User: The target is the bacterial ribosome maturation factor RimM.

Target sequence: MNNPPDYEHLTWIGSVLGVHGLKGELRVRPLTDTPDYYLQEKELLLETREGLKKVEIDEIQVHKDVWLLRLSGLESREQAEAFKGMRLLIPDSRLRPLSKGEVFLHRLPGCQVYDRQGQDYGVVKGGFETGANLIYEVQHQGKEYMIPDAPGVVLELDLEARRMVIDPVPGLIDDGEKKANASSKNHKG

Starting minibinder: QPRRVFVPITREEVEELIEEAEEKGEDFLEALSKFGPEKLRRFFSGEEEEEEEEYVYLDFPYKRQ

Backbone model:
């Protein structure tokens, strides 16, 4: 597999919505929670019909909820109209650095889940944020589990290895057989 | 109050969400919060096929406890 390294290590940070004004500025939807971090960028990758192209940036500014972007050599509205709908990408190495304890949510799907003994517990398919923590939705053998991202439950998370280690405490994953633990909650409804 | 949801998402899906959000005057995160649960439901029911080579990365950092 020739893995185009830029695709697997690129992040989509903006989408060109249209042209702003008559001087070739682009109106861009930021796809990031920290749009101000990127105002000093001097180049980005633009995805065109012909492939990825490096573009030099004369200026980015935040206007309301969008970026106004001036690319080098783009001087008129007519030239700028051709950019509508294109993706702006940045190498992951130039993303805002994560602080300790932060993760990119988009990296969580695909993590393999194990216990401390290496027993397979499935694959993270997605999840959601609660007020307290993330909840991972994991699929194993056709069944869905919800695993809270809590200190005694998720023991390790290594996004580069795409690996999560859990402690499958009672009630987290219904084994049903060995536990048969006469849970006094066997009433229905 | 929509919860942030994370799910594998393709370029076309992001583009559709951006367009819909622009048309409805809602932000992209709101559109994504409605989209994510439905896609997860389709994954778990088997109606959704894996498209790993077409999934894109987005910059949504989260501070874990």
């Amino acid at each position: 597999m020739n893995n185009p390294p830029d695709y697997e290590h690129l992040t989509w940070i903006g989408s060109v919505l249209g042209v702003h004004g008559l001087k070739g500025e682009l109106r861009v939807r930021p796809l990031t929670d920290t749009p101000d971090y990127y105002l000093q960028e001097k180049e980005l990758l633009l995805e065109t019909r012909e492939g990825l192209k490096k573009v030099e940036i004369d200026e980015i500014q935040v206007h309301k909820d969008v970026w106004l972007l001036r690319l080098s050599g783009l001087e008129s509205r007519e030239q700028a109209e051709a950019f509508k709908g294109m993706r702006l990408l940045i190498p992951d190495s130039r993303l805002r650095p994560l602080s300790k304890g932060e993760v990119f949510l988009h990296r969580l799907p695909g993590c393999q889940v194990y216990d401390r003994q290496g027993q397979d517990y499935g694959v993270v398919k997605g999840g959601f944020e609660t007020g307290a923590n993330l909840i991972y939705e994991v699929q194993h053998q056709g069944k869905e589990y919800m695993i809270p991202d809590a200190p005694g439950v998720v023991l390790e998370l290594d996004l580069e290895a795409r690996r999560m280690v859990i402690d499958p405490v009672p009630g987290l994953i219904d084994d049903g057989e060995k536990k048969a633990n006469a849970s006094s909650k066997n009433h229905k409804g | 109050q929509p919860r942030r949801v994370f799910v594998p998402i393709t370029r076309e899906e992001v583009e559709e969400l951006i367009e819909e959000a622009e048309e409805k005057g809602e932000d992209f995160l709101e559109a994504l919060s409605k989209f994510g649960p439905e896609k997860l439901r389709r994954f778990f029911s088997g109606e959704e096929e894996e498209e790993e080579e077409e999934y894109v990365y987005l910059d949504f950092p989260y501070k874990r406890q």

All structures and binding effects here are computed predictions, not experimental measurements.

With the starting binder as the reference, does swapping its arginine 4 to valine, glutamate 22 to asparagine and phenylalanine 43 to tyrosine tighten or loosen binding?

Advisor: It loosens greatly, by prediction. Binder Arg4 forms salt bridges with target Asp33 and Glu129, and binder Glu22 with target Arg29, while binder Phe43 only grazes the surface. Losing those charges may be the cause, but the mutant has no reliable pose to inspect.

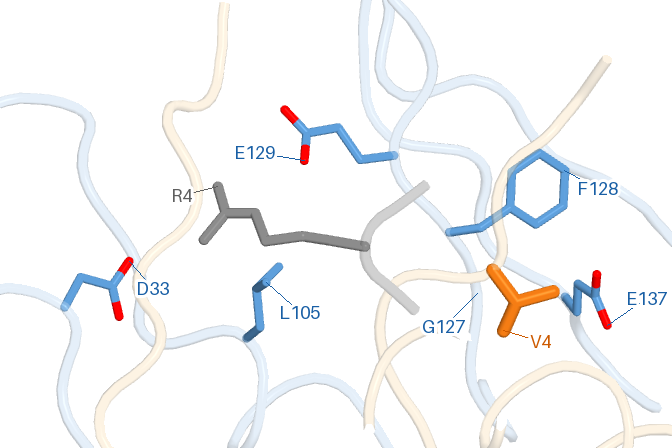
Arginine 4 to valine is overlaid on the reference pose, with the old side chain gray, the new one orange and target residues, including Asp33 and Glu129, blue. In every panel, a dashed line is a polar contact in that particular model; the description keeps to bonds found in a majority of the models.

User: Is the binder worse than the reference after arginine 3 to tyrosine, valine 5 to isoleucine and lysine 63 to glycine?

Advisor: Yes, predicted binding is far worse, with no dependable placement. Binder Arg3 originally lies against target Phe128 and Glu129, and binder Lys63 against target Glu102; binder Val5 makes little contact. Glycine might destabilize the binder's strand, though its effect isn't isolated.

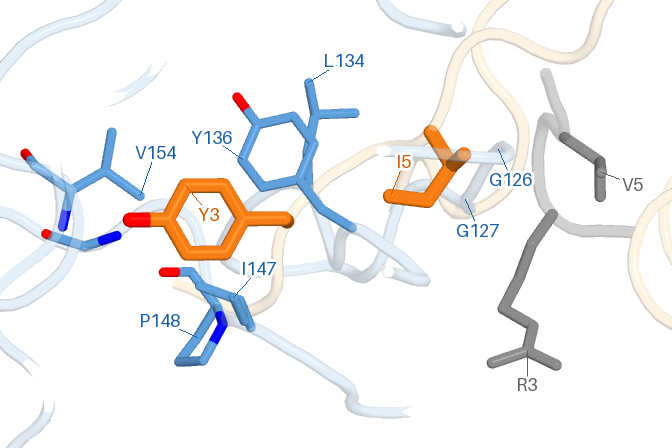
Arginine 3 to tyrosine and valine 5 to isoleucine are overlaid on the reference pose, with target Gly127 and Tyr136.

User: Would a mutant with valine 7 to alanine and phenylalanine 44 to leucine lose grip?

Advisor: Yes, its grip is expected to loosen. Binder position 7 stays peripheral. Binder Leu44 keeps most of the ring's neighbors, loses target Val138 and adds a backbone hydrogen bond to target Gln139. These small shifts don't clearly explain the decline.

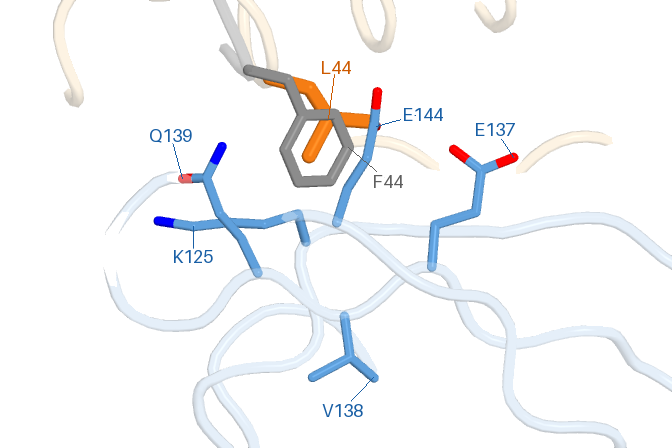
Phenylalanine 44 to leucine appears with target Lys125, Val138 and Gln139.

User: With phenylalanine 6 to isoleucine, arginine 11 to asparagine and phenylalanine 28 to arginine, is binding tightened or loosened?

Advisor: Greatly loosened in the prediction, which finds no convincing pose. Binder Phe6 normally fills a hydrophobic pocket including target Leu105, Leu108, Leu134 and Tyr136, which isoleucine may underfill. Binder Arg11's salt bridge to target Glu47 and binder Phe28's contact with target Leu31 could also be missed.

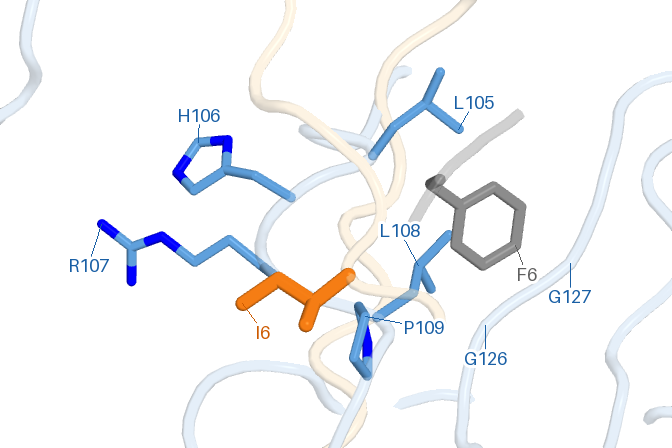
Phenylalanine 6 to isoleucine is overlaid on the reference pose near target Leu105, Leu108 and Pro109.

User: Is the binder worse after phenylalanine 44 to leucine, valine 56 to methionine and leucine 58 to valine?

Advisor: Yes, it is computed to bind far worse, and its placement is uncertain. In the reference, binder Val56 and Leu58 meet target Trp12 and Leu31 respectively. Disturbing this binder loop is a plausible cause, since the earlier Leu44 mutant still docks.

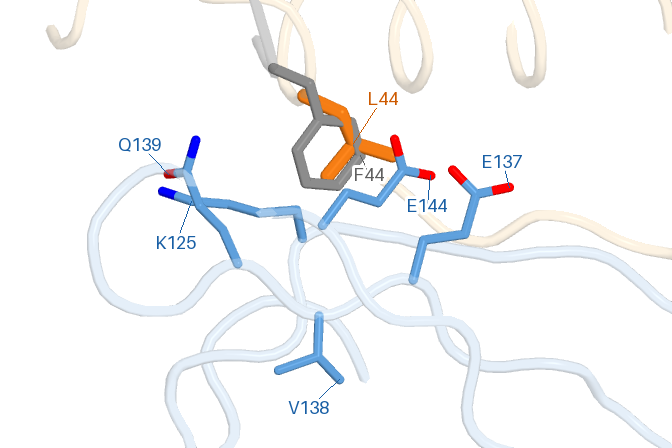
Phenylalanine 44 to leucine is overlaid on the reference pose beside target Lys125 and Glu137.

User: Would arginine 11 to lysine with aspartate 59 to proline cost grip?

Advisor: Yes, the modelled grip loosens. Binder Asp59 hydrogen-bonds to target Thr32 and Tyr38; proline's side chain cannot, and rests against target Thr11, Leu31 and Phe104. Binder Lys11 also lacks the salt bridge to target Glu47, so either swap could contribute.

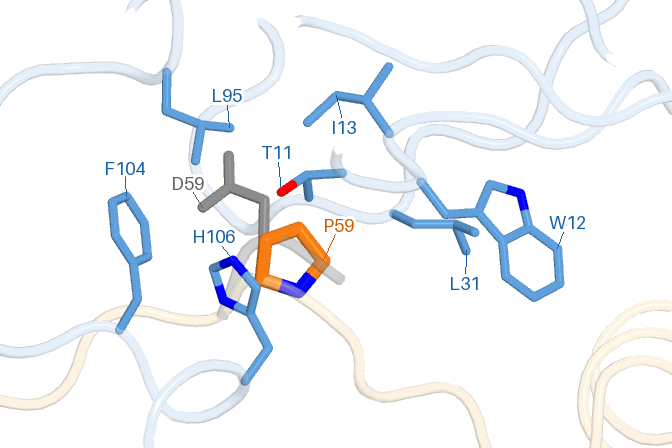
Aspartate 59 to proline is shown among target Thr11, Leu31 and Phe104.

User: Do phenylalanine 44 to leucine and proline 61 to isoleucine tighten or loosen binding?

Advisor: Seemingly neither, by prediction, so the reference stays. In the binder's strand, Ile61 trades target Arg96 for Leu98 and Glu102. It also has the backbone NH that proline lacks, and bonds to target Asp33. Binder Leu44 packs less extensively than phenylalanine, possibly offsetting this.

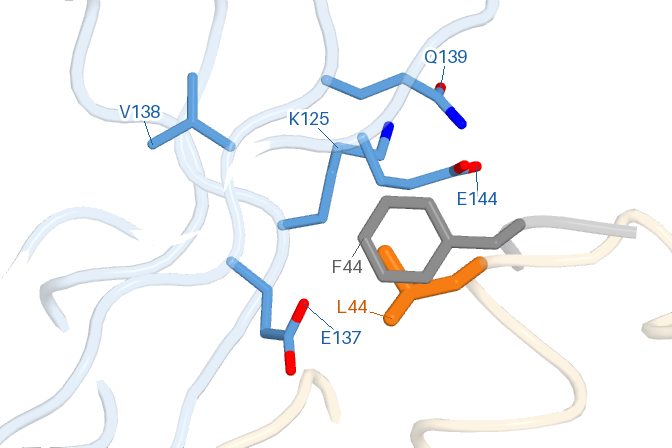
Phenylalanine 44 to leucine is drawn with target Lys125, Glu137 and Glu144.

User: Is the binder worse after aspartate 59 to asparagine and proline 61 to isoleucine?

Advisor: No, it is predicted to bind better, and becomes the reference. Binder Asn59 keeps the hydrogen bonds to target Thr32 and Tyr38, adds a backbone bond to that threonine and reaches target Ile13 and Phe104. Binder Ile61 again bonds to target Asp33, this time retaining Arg96. A neutral amide may suit this partly nonpolar site better than a charge, though the swaps arrive together.

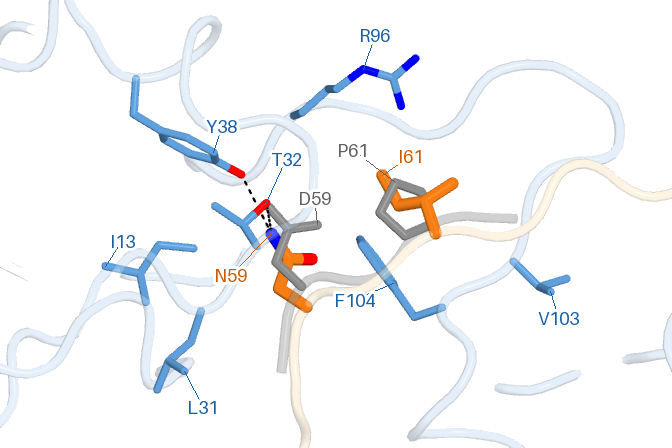
Aspartate 59 to asparagine and proline 61 to isoleucine appear with target Thr32, Tyr38, Arg96 and Phe104.

User: Would a mutant with isoleucine 18 to phenylalanine and tyrosine 62 to arginine lose grip?

Advisor: Yes, its predicted grip loosens sharply, leaving no trustworthy pose. Binder Tyr62 pairs backbones with target Val103 and lies against target Leu105 and Leu134, greasy surroundings that may disfavor arginine. A ring replacing binder Ile18 could also crowd target Leu31.

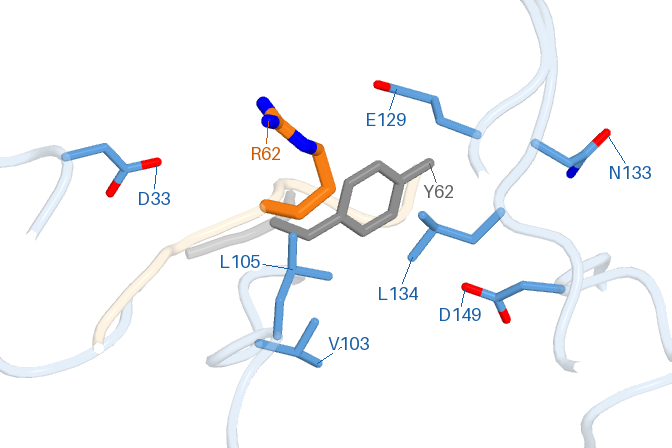
Tyrosine 62 to arginine is shown with target Val103, Leu105 and Leu134.

User: With arginine 11 to aspartate, phenylalanine 44 to arginine and phenylalanine 60 to isoleucine, is binding tightened or loosened?

Advisor: Neither, as modelled, so none is kept. Binder Asp11 and Arg44 form salt bridges with target Arg87 and Glu137 respectively, but both shed packing, perhaps an even trade. Binder Ile60 preserves the backbone bond to target Leu105.

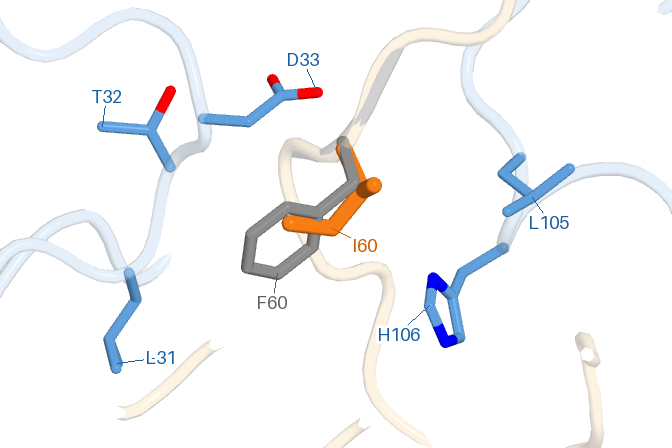
Phenylalanine 60 to isoleucine appears beside target Thr32, Leu105 and His106.

User: Is the binder worse after leucine 32 to phenylalanine and asparagine 59 to aspartate?

Advisor: Yes, computed binding is worse. Binder Phe32 gains packing against target His106, while binder Asp59 keeps its bonds to target Thr32 and Tyr38 but loses Phe104. That fits a preference for asparagine, although the new ring could share the blame.

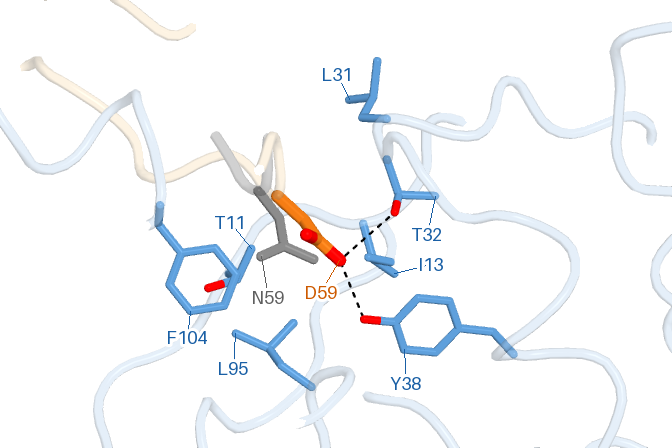
Asparagine 59 to aspartate is drawn among target Thr32, Tyr38 and Phe104.

User: Would phenylalanine 6 to glutamate, asparagine 59 to valine and phenylalanine 60 to valine cost grip?

Advisor: Yes, a far looser grip is predicted, without a settled pose. Binder Glu6 would put a charge in the hydrophobic pocket, Val59 cannot make side-chain hydrogen bonds, and Val60 offers less surface. Any of these could matter.

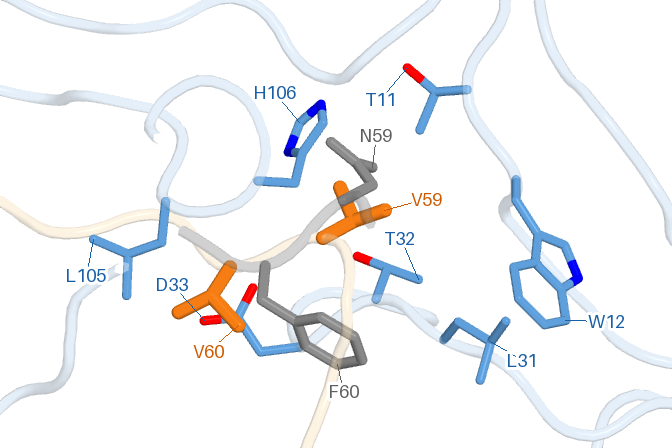
Asparagine 59 to valine and phenylalanine 60 to valine appear with target Thr32, Asp33 and His106.

User: Do valine 7 to alanine, phenylalanine 43 to leucine and phenylalanine 44 to leucine tighten or loosen binding?

Advisor: They tighten it, by prediction, and all three enter the reference. Binder Leu44 adds a backbone bond to target Gln139, while binder Ala7 and Leu43 only brush the surface. Elsewhere, binder Phe28 gains target Arg29 and binder Leu40 gains target Glu137, suggesting their helix resettles. Ala7 with Leu44 fares worse in the starting binder, so Leu43 or the intervening swaps may make the difference.

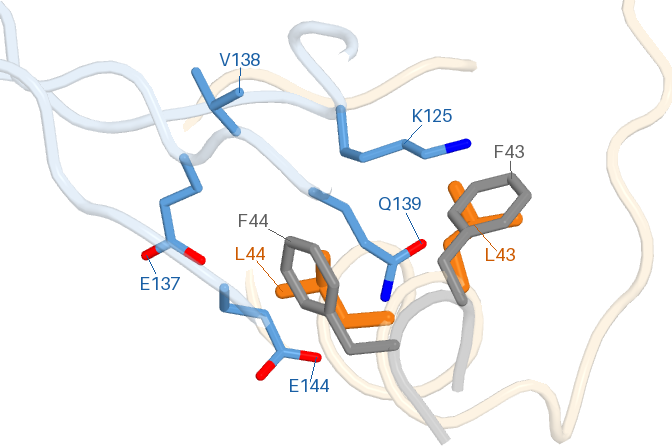
Phenylalanine 43 to leucine and phenylalanine 44 to leucine are shown with target Glu137 and Gln139.

User: Is the binder worse after phenylalanine 6 to leucine, arginine 11 to phenylalanine and glutamate 22 to asparagine?

Advisor: Yes, far worse in the prediction. Binder Leu6 keeps its backbone bond to target Gly127 but no longer reaches target Phe128, Leu134 or Tyr136, suggesting the pocket needs size as well as greasiness. The other swaps also remove salt bridges to target Glu47 and Arg27.

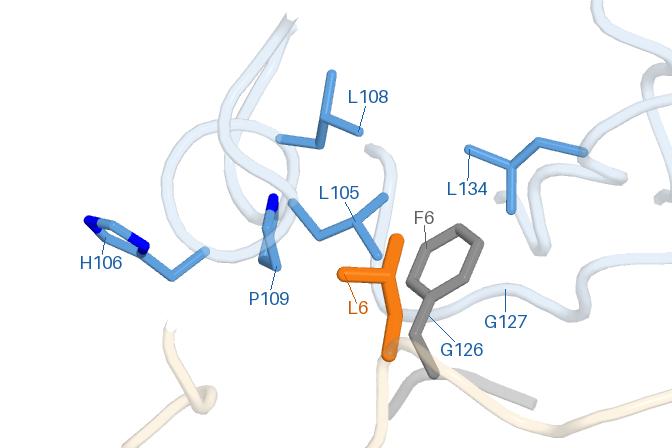
Phenylalanine 6 to leucine is drawn among target Leu105, Leu108 and Leu134.

User: Would a mutant with leucine 40 to phenylalanine and leucine 58 to valine lose grip?

Advisor: Yes, its computed grip loosens greatly. Binder position 40 leaves target Lys125, Gly126 and Glu137 for Phe128, and binder position 58 leaves target His106 for Leu31. Binder Phe6 and Pro8 also lose some packing, so the altered shapes may shift the wider fit.

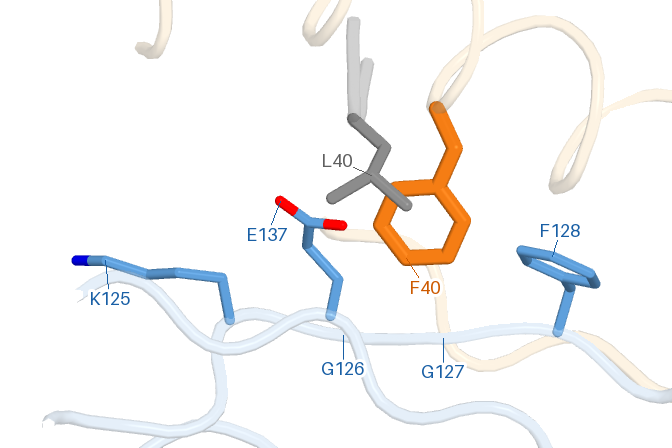
Leucine 40 to phenylalanine appears beside target Lys125, Gly126 and Phe128.

User: With arginine 3 to lysine, arginine 11 to lysine and glycine 36 to leucine, is binding tightened or loosened?

Advisor: Tightened, as modelled, making this the reference. Binder Leu36 reaches target His106 where glycine has no lasting contact, and leucine generally favors a helix more. Binder Lys3 moves from target Phe128 to Glu129 and Thr130, while binder Lys11 gives up the bridge to target Glu47. The added packing may help, but no mutant isolates it.

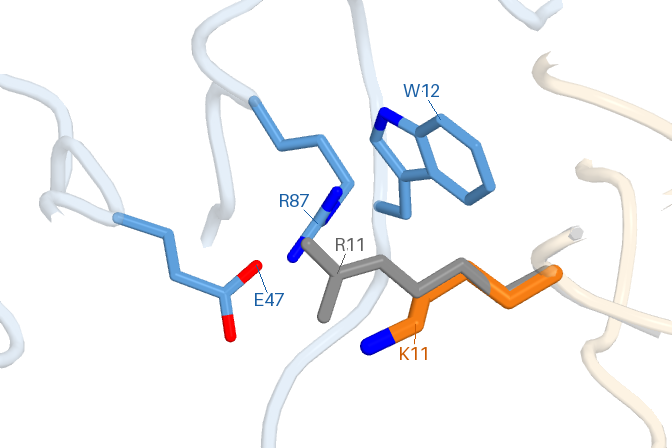
Arginine 11 to lysine is shown with target Trp12, Glu47 and Arg87.

User: Is the binder worse after arginine 4 to tyrosine and glutamate 22 to phenylalanine?

Advisor: No, predicted binding is about the same, and the reference stays. Both positions lose their salt bridges, but binder Tyr4 keeps the packing and backbone pairing with target Glu129 and hydrogen-bonds to target His106. Lost charge alone therefore seems insufficient to explain the first mutant.

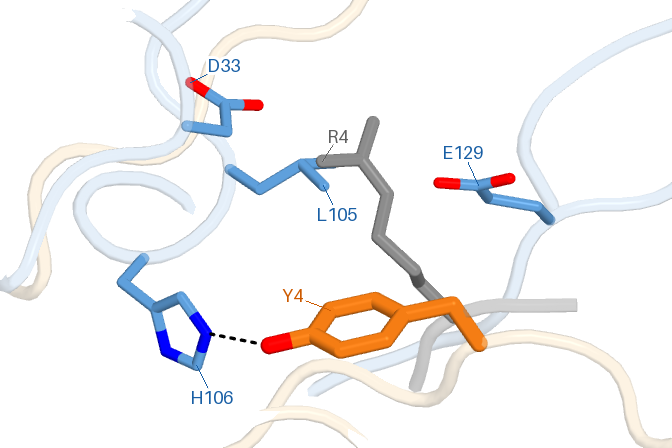
Arginine 4 to tyrosine appears with target Asp33, His106 and Glu129.

User: Which design is best overall?

Advisor: The current reference, predicted to bind far better than the start. It carries Lys3, Ala7, Lys11, Leu36, Leu43, Leu44, Asn59 and Ile61.

Final sequence: QPKRVFAPITKEEVEELIEEAEEKGEDFLEALSKFLPEKLRRLLSGEEEEEEEEYVYLNFIYKRQ

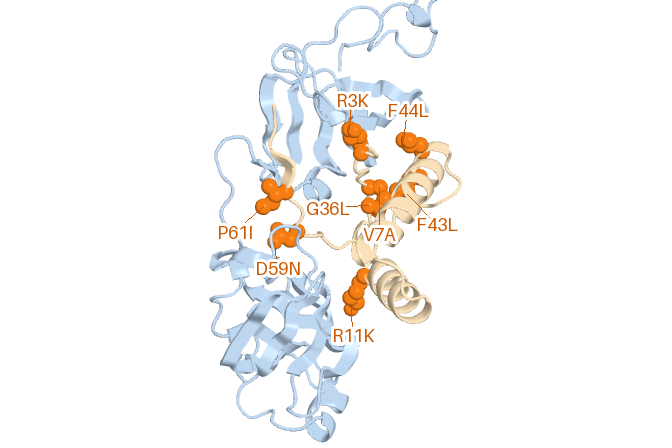
The final complex shows the target in pale blue and the binder in pale orange, with side chains changed from the start as orange spheres.

User: What does this target want from a binder?

Advisor: The predictions favor two extended binder segments that pair backbones with the target. In one, binder Phe6 fills the hydrophobic pocket, and a large residue at position 4, arginine or tyrosine, lies along target Glu129. In the other, binder Asn59 offers neutral hydrogen bonding to target Thr32 and Tyr38, followed in the binder by phenylalanine or isoleucine at 60, Ile61 and aromatic Tyr62. Binder leucines at 36, 40 and 44 add helix packing around target His106 and Lys125, while binder position 11 accepts either charge.

The predictions disfavor mutants with smaller or charged residues at binder position 6, phenylalanine at 40, valine at 58, proline or valine at 59, arginine at 62 or glycine at 63. Because every mutant combines swaps, each of these preferences is an inference.